# Side-chain replacements in a minibinder against a DUF5615 protein

The target was a bacterial DUF5615 domain-containing protein.

Target sequence: MIKFLADENFNNQIVRGILRQNPDIDLVRVQDVNLSGFDDPTVLDWAAKQERIVLTHDVATMITFAYQRIQVGLSMPGLFEVSRRVPVGLAIEEIILIAECSLEGEWEGQVRFLPLR

Starting binder sequence: VKKIRIRITSIRSSSTTSRAETFIRFLARKAGITIDDYEHLLENPEQLIEALESLFEEFLEKVDENGDDRLLEILERVKNYLRRRLGMRVEIIV

All structures and binding effects described here were computed, and none was measured.

## 1. Arg19→Asn and Phe26→Leu

With Arg19→Asn and Phe26→Leu, both in binder helix 1, predicted affinity fell below that of the parent, the starting design. Arg19 had formed a salt bridge with target Glu93, which the shorter, neutral asparagine hardly reached. Leu26 kept target Leu97 and Leu116 and met Trp107, but lost the ring's contacts with Ile98 and Cys101. Either loss could have mattered, and neither replacement was kept.

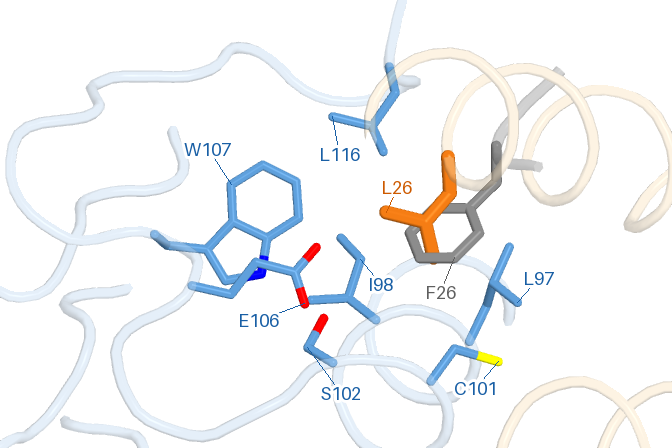
Phe26→Leu, with the old side chain in gray, the new one in orange and target residues, including Leu97, Ile98, Cys101 and Trp107, in blue. These views use one predicted model apiece and draw its polar contacts as dashes; some don't hold up in repeat predictions, and the text doesn't count them.

## 2. Arg70→Asp and Arg77→Ser

The mutant carrying Arg70→Asp and Arg77→Ser in helix 4 was predicted to bind worse. Asp70 still lay against target Leu103. Ser77 gave up arginine's contact with target Cys101 and hydrogen-bonded to the backbone of Glu100 instead of Ser102. Removing positive charge beside this acidic stretch of the target may also have hurt. The parent stayed.

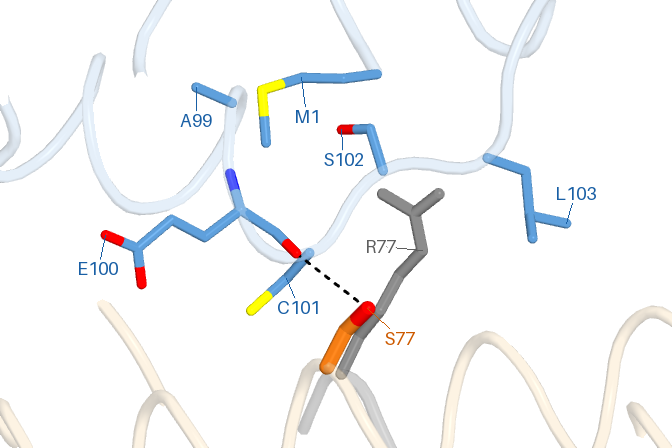
Arg77→Ser beside target Glu100, Cys101 and Ser102.

## 3. Ser15→Ala and Arg29→Phe

Ser15→Ala and Arg29→Phe made the modelled interaction much stronger. Loop position 15 had no lasting target contact in either form. In helix 1, Arg29 had held its positive charge close to target Arg112, whereas phenylalanine nestled among target Trp107, Arg112, Leu116 and Arg117. An aromatic ring can lie against both hydrophobic groups and the flat ends of arginines, so exchanging repulsion for packing was the likely benefit, although it was not tested alone. Despite losing the salt bridge from binder Arg19 to target Glu93, this mutant became the parent.

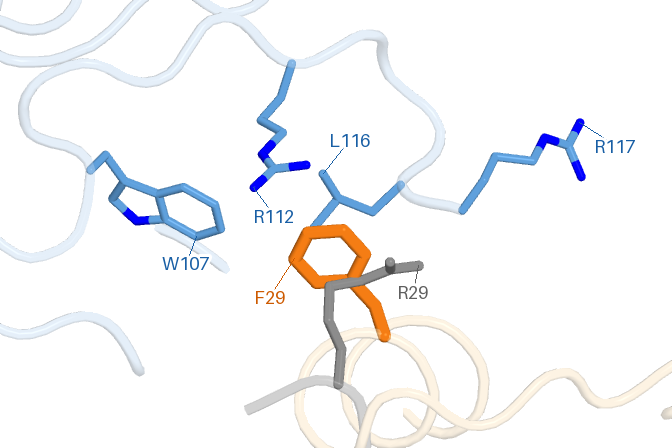
Arg29→Phe among target Trp107, Arg112, Leu116 and Arg117.

## 4. Tyr81→Phe and Arg85→Tyr

Computed binding went down sharply with Tyr81→Phe and Arg85→Tyr in helix 4. Phe81 retained tyrosine's contacts with target Leu97, Glu100 and Cys101 and added Ile96. Arg85, however, had supplied a salt bridge to target Glu100 and a hydrogen bond to the Gln21 backbone. Tyr85 leaned on Ile96 and offered Glu100 only a neutral hydrogen bond. The lost charge pair was a plausible cause, though the missing hydroxyl at 81 could have contributed. Both replacements were dropped.

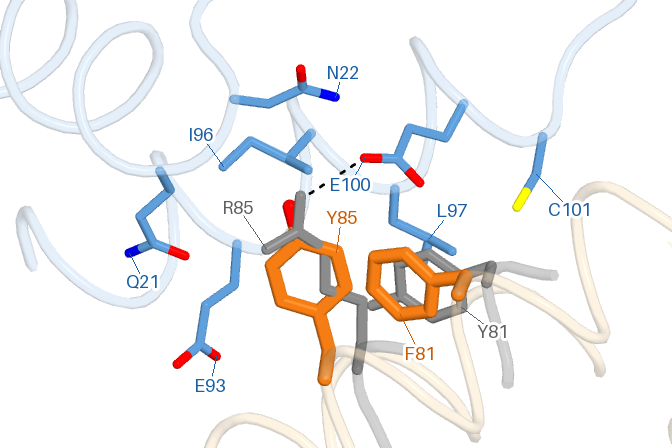
Tyr81→Phe and Arg85→Tyr near target Gln21, Ile96, Leu97 and Glu100.

## 5. Asp68→Asn and Tyr81→Val

Asp68→Asn with Tyr81→Val was predicted to bind far worse. The small valine only grazed target Leu97, Glu100 and Cys101, which the tyrosine had covered, suggesting that position 81 needed reach. Loop residue 68 lost a marginal contact with target Leu103. At target Glu93, binder Ser18 lost its hydrogen bond while Arg19 regained its salt bridge. The parent was retained.

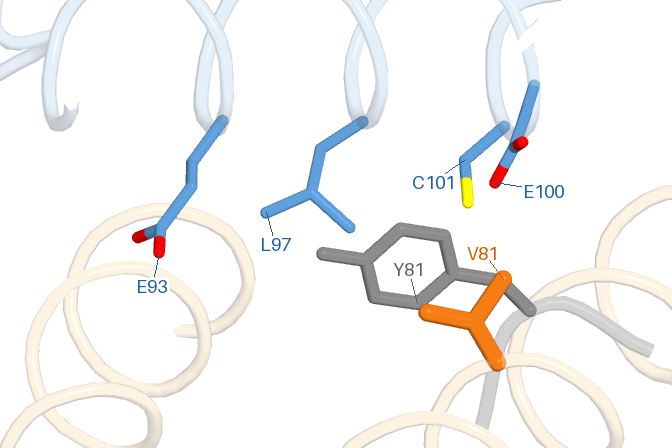
Tyr81→Val facing target Leu97, Glu100 and Cys101.

## 6. Phe26→Tyr and Leu52→Ser

Predicted affinity rose with Phe26→Tyr and Leu52→Ser. Tyr26 kept an aromatic ring against target Leu97 and Cys101 but left Ile98, and position 52, in helix 3, had no persistent target contact. Binder Arg19 gained a backbone hydrogen bond with target Glu93, while binder Arg77 exchanged its bond to the Ser102 backbone for contact with Cys101. These small shifts did not clearly explain the gain or assign it to one replacement. Both were carried into the new parent.

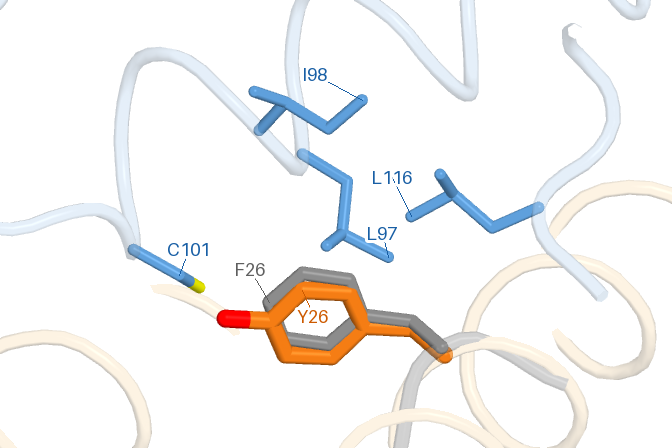
Phe26→Tyr beside target Leu97, Ile98, Cys101 and Leu116.

## 7. Asn66→Leu and Asp69→Glu

Asn66→Leu and Asp69→Glu left computed binding essentially unchanged. Neither position, in helix 3 and the following loop respectively, engaged the target before or after, which fitted the outcome. The parent stayed.

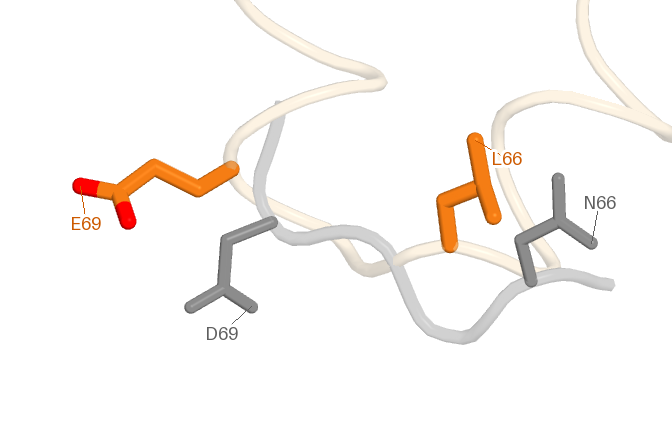
Asn66→Leu and Asp69→Glu, with no target residue near enough to draw.

## 8. Thr22→Leu and Asp36→Lys

After Thr22→Leu and Asp36→Lys, the modelled interaction got much weaker. Thr22, in helix 1, had rested against target Glu94, while Leu22 met Leu97, Ile98 and Cys101 with the binder in a shifted position. Binder Ser18 and Arg19 both lost their hydrogen bonds to target Glu93. Loop residue 36 stayed off the target, so the bulkier leucine may have displaced the helix, gaining hydrophobic contact at the expense of polar anchors. The mutant was discarded.

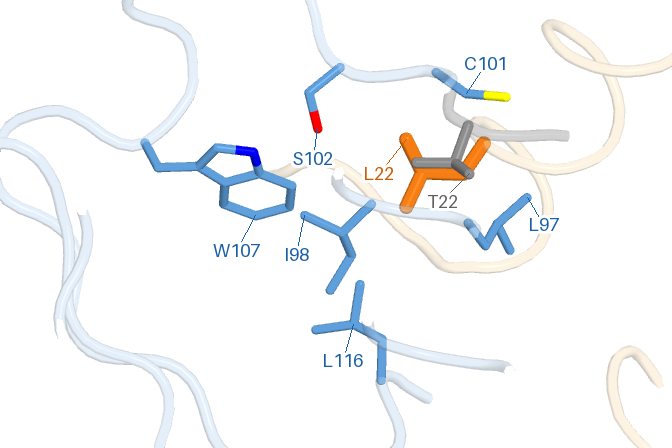
Thr22→Leu near target Leu97, Ile98 and Cys101, with the old binder overlaid on the new pose.

## 9. Ile4→Arg and Val78→Trp

Ile4→Arg and Val78→Trp lowered predicted affinity. In helix 4, valine had already touched target Cys101, and the much larger tryptophan found no further partner. Loop position 4 made no stable target contact. Binder Arg77 recovered its hydrogen bond to the target Ser102 backbone, while binder Arg19 lost its bond with Glu93. Neither replacement went forward.

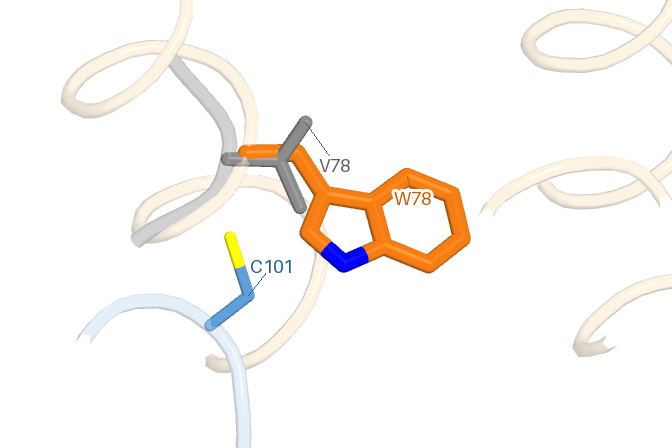
Val78→Trp next to target Cys101.

## 10. Val78→Trp and Lys79→Met

When Val78→Trp was paired with Lys79→Met, computed binding went down. Trp78 again reached only target Cys101, and its neighbour at 79 stayed out of the interface. Extra contacts elsewhere, including binder Tyr26 with target Leu116, did not compensate. Two declines sharing Trp78 suggested that its bulk was unwelcome, though the contacts did not show why. The parent remained.

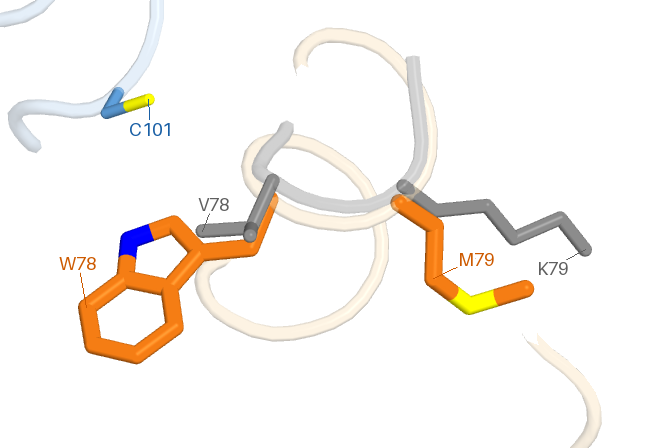
Val78→Trp and Lys79→Met with target Cys101.

## 11. Tyr26→Leu and Glu73→Pro

The Tyr26→Leu and Glu73→Pro mutant was predicted to bind much worse. Leu26 held target Leu97 but lost Cys101, as in the first mutant. Glu73 had lain against target Leu103, which proline merely brushed. Proline also lacks the backbone NH used in helical hydrogen bonding and may have destabilized helix 4. The two effects could not be separated, and the mutant was set aside.

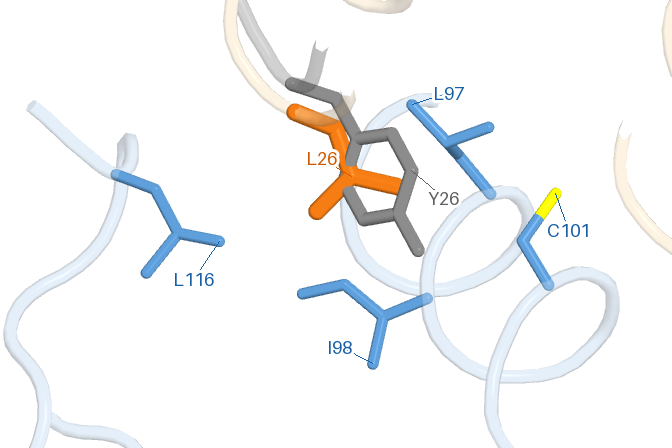
Tyr26→Leu near target Leu97, Ile98, Cys101 and Leu116.

## 12. Ser18→Ala and Lys30→Glu

With Ser18→Ala and Lys30→Glu in helix 1, predicted affinity fell steeply. Alanine lacked the hydroxyl that had bonded to target Glu93 and made only a glancing contact with Leu90. The charge reversal at 30 turned a salt bridge with target Glu106 into a meeting of two negative charges. Both probably cost something, and neither was kept.

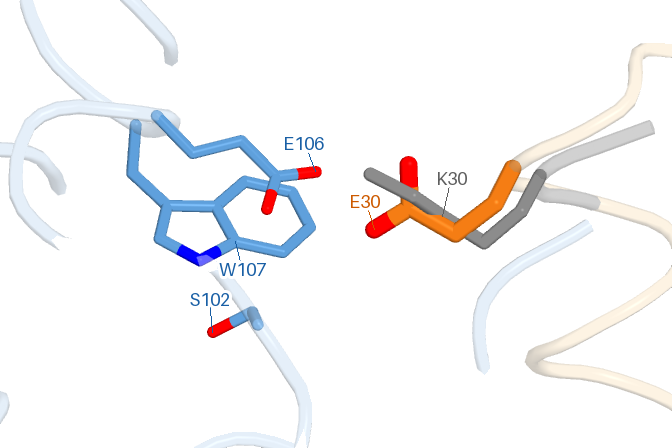
Lys30→Glu beside target Ser102, Glu106 and Trp107.

## 13. Arg25→Leu and Arg70→Lys

The modelled interaction stayed about level with Arg25→Leu and Arg70→Lys. Position 25, in helix 1, had no regular target partner, and Lys70 preserved both the positive charge and the contact with target Leu103. Polar contacts elsewhere rearranged, perhaps offsetting one another: binder Arg85 lost its salt bridge to target Glu100, for example, while binder Arg19 gained one to Glu93. The parent was kept.

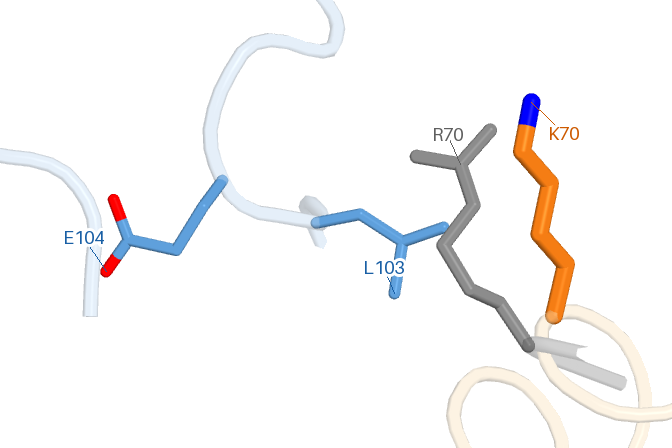
Arg70→Lys beside target Leu103 and Glu104.

## 14. Arg25→Asn and Phe29→Met

Arg25→Asn and Phe29→Met weakened the modelled interaction. Methionine retained target Leu116 but lost Trp107, Arg112 and Arg117, suggesting that a flexible hydrophobic chain could not stand in for a broad ring. Target Arg117 picked up a contact with binder Asn25 and a salt bridge with binder Glu21, apparently too little to make up the difference. The mutant was dropped.

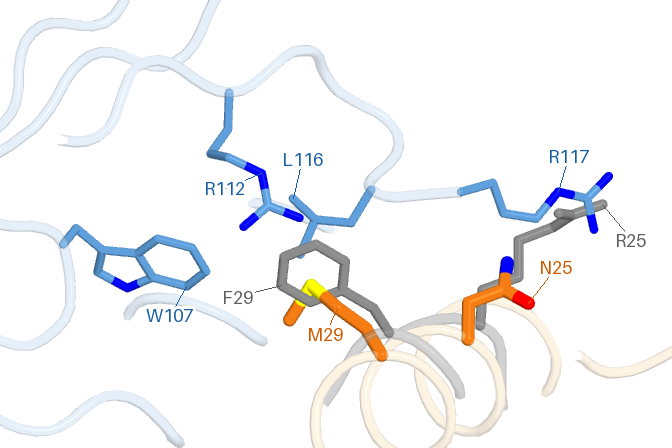
Phe29→Met and Arg25→Asn near target Trp107, Arg112, Leu116 and Arg117.

## 15. Arg70→Leu and Ile74→Asn

For Arg70→Leu with Ile74→Asn, computed binding went far down. Both helix 4 positions still touched target Leu103, so contacts alone did not account for the result. Asparagine probably made a poor partner for that leucine, since burying an amide without hydrogen bonds is costly. Losing the positive charge at 70 may have added to the penalty, in line with the aspartate and lysine mutants. The parent stood.

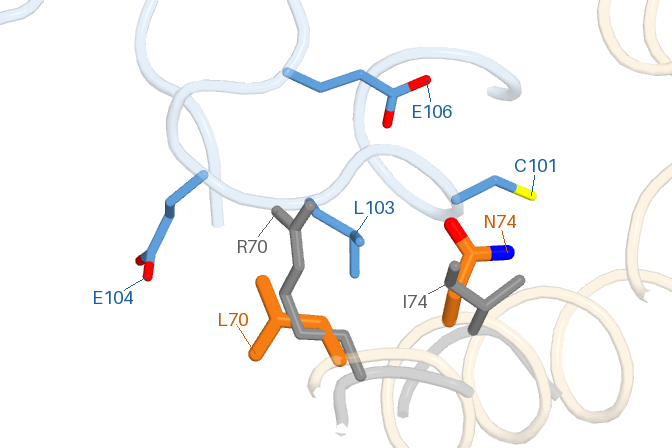
Ile74→Asn and Arg70→Leu around target Leu103, with Cys101, Glu104 and Glu106.

## 16. Phe29→Thr and Tyr81→Val

Combining Phe29→Thr with Tyr81→Val brought a large fall in predicted affinity. Thr29 reached target Trp107 and Leu116 but neither Arg112 nor Arg117. Val81 this time contacted target Leu97, Glu100 and Cys101, though presumably over less surface than tyrosine had. Either missing ring could have driven the decline, and neither replacement was adopted.

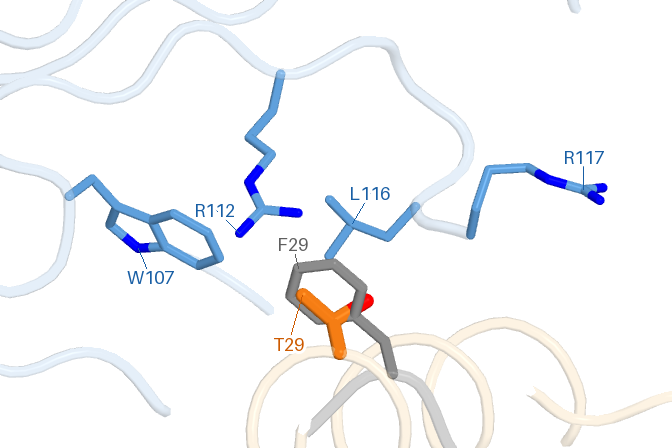
Phe29→Thr facing target Trp107, Arg112, Leu116 and Arg117.

## 17. Glu21→Arg and Ile33→Leu

With Glu21→Arg in helix 1 and Ile33→Leu in a loop, the binder was predicted to bind worse. Neither position held a lasting target contact before or after. Target Glu93 gained a hydrogen bond with binder Thr22 and lost the one with Arg19, an exchange that left the decline unexplained. The parent remained.

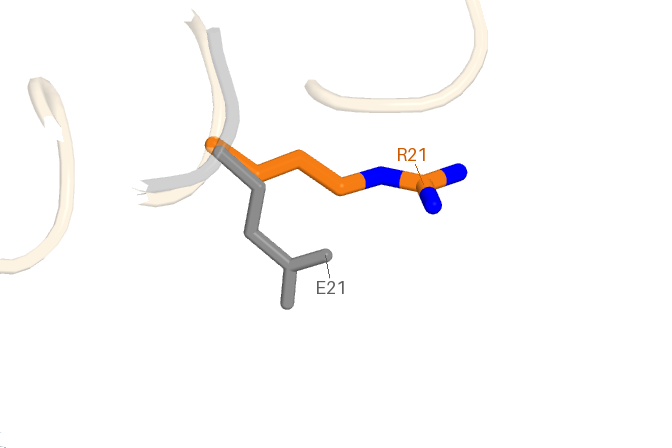
Glu21→Arg, with no target residue close enough to show.

## 18. Phe29→Leu and Arg84→His

Phe29→Leu and Arg84→His reduced computed binding. Like methionine, Leu29 kept only target Leu116, while position 84 in helix 4 had no stable target contact in parent or mutant. This again suggested that hydrophobicity at 29 was insufficient without the ring's flat surface. The mutant was not retained.

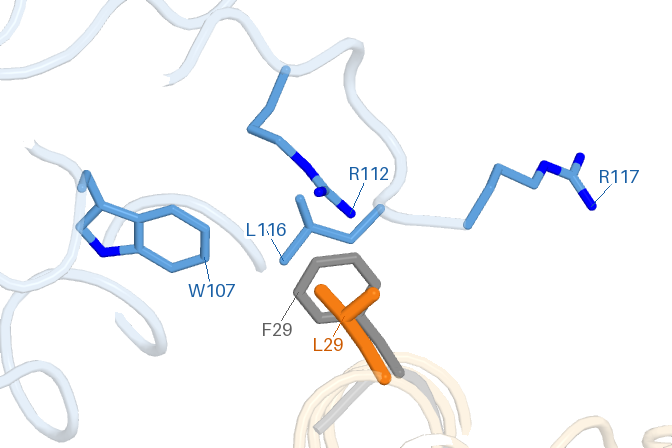
Phe29→Leu among target Trp107, Arg112, Leu116 and Arg117.

## The best design

The sixth mutant was the best overall. It carried Ser15→Ala, Phe26→Tyr, Arg29→Phe and Leu52→Ser, had a confidently modelled interface, and was predicted to bind far better than the starting design.

Final binder sequence: VKKIRIRITSIRSSATTSRAETFIRYLAFKAGITIDDYEHLLENPEQLIEASESLFEEFLEKVDENGDDRLLEILERVKNYLRRRLGMRVEIIV

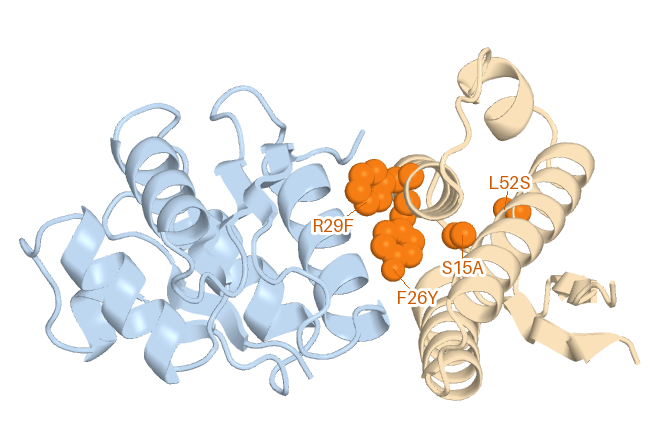
The whole final complex, with the target in pale blue, the binder in pale orange and side chains that differ from the start as orange spheres.

## What this target wanted from a binder

The predictions favored aromatic packing flanked by complementary charges, presented by binder helices 1 and 4. Because every mutant carried two replacements, preferences at single positions remained inferences.

On helix 1, the best-supported choice was phenylalanine at 29, against target Trp107, Arg112, Leu116 and Arg117. Binder Phe23 and an aromatic residue at 26, tyrosine in the best design, covered target Leu97, with the latter also reaching Cys101. Around them, the favored design placed a hydrogen-bonding serine at 18 by target Glu93, a compact threonine at 22 by Glu94, and a positive lysine at 30 by Glu106.

On helix 4, the predictions favored tyrosine at 81 across target Leu97, Glu100 and Cys101, a small valine at 78 against Cys101, and a hydrophobic isoleucine at 74 against Leu103. Long, positive side chains suited binder positions 70, 77 and 85, the last pairing with target Glu100.

The changes to avoid, by these predictions, were placing like charges beside target Arg112 or Glu106, removing the rings at binder positions 26, 29 or 81, adding bulk at 22 or 78, making 74 polar, and putting proline into helix 4.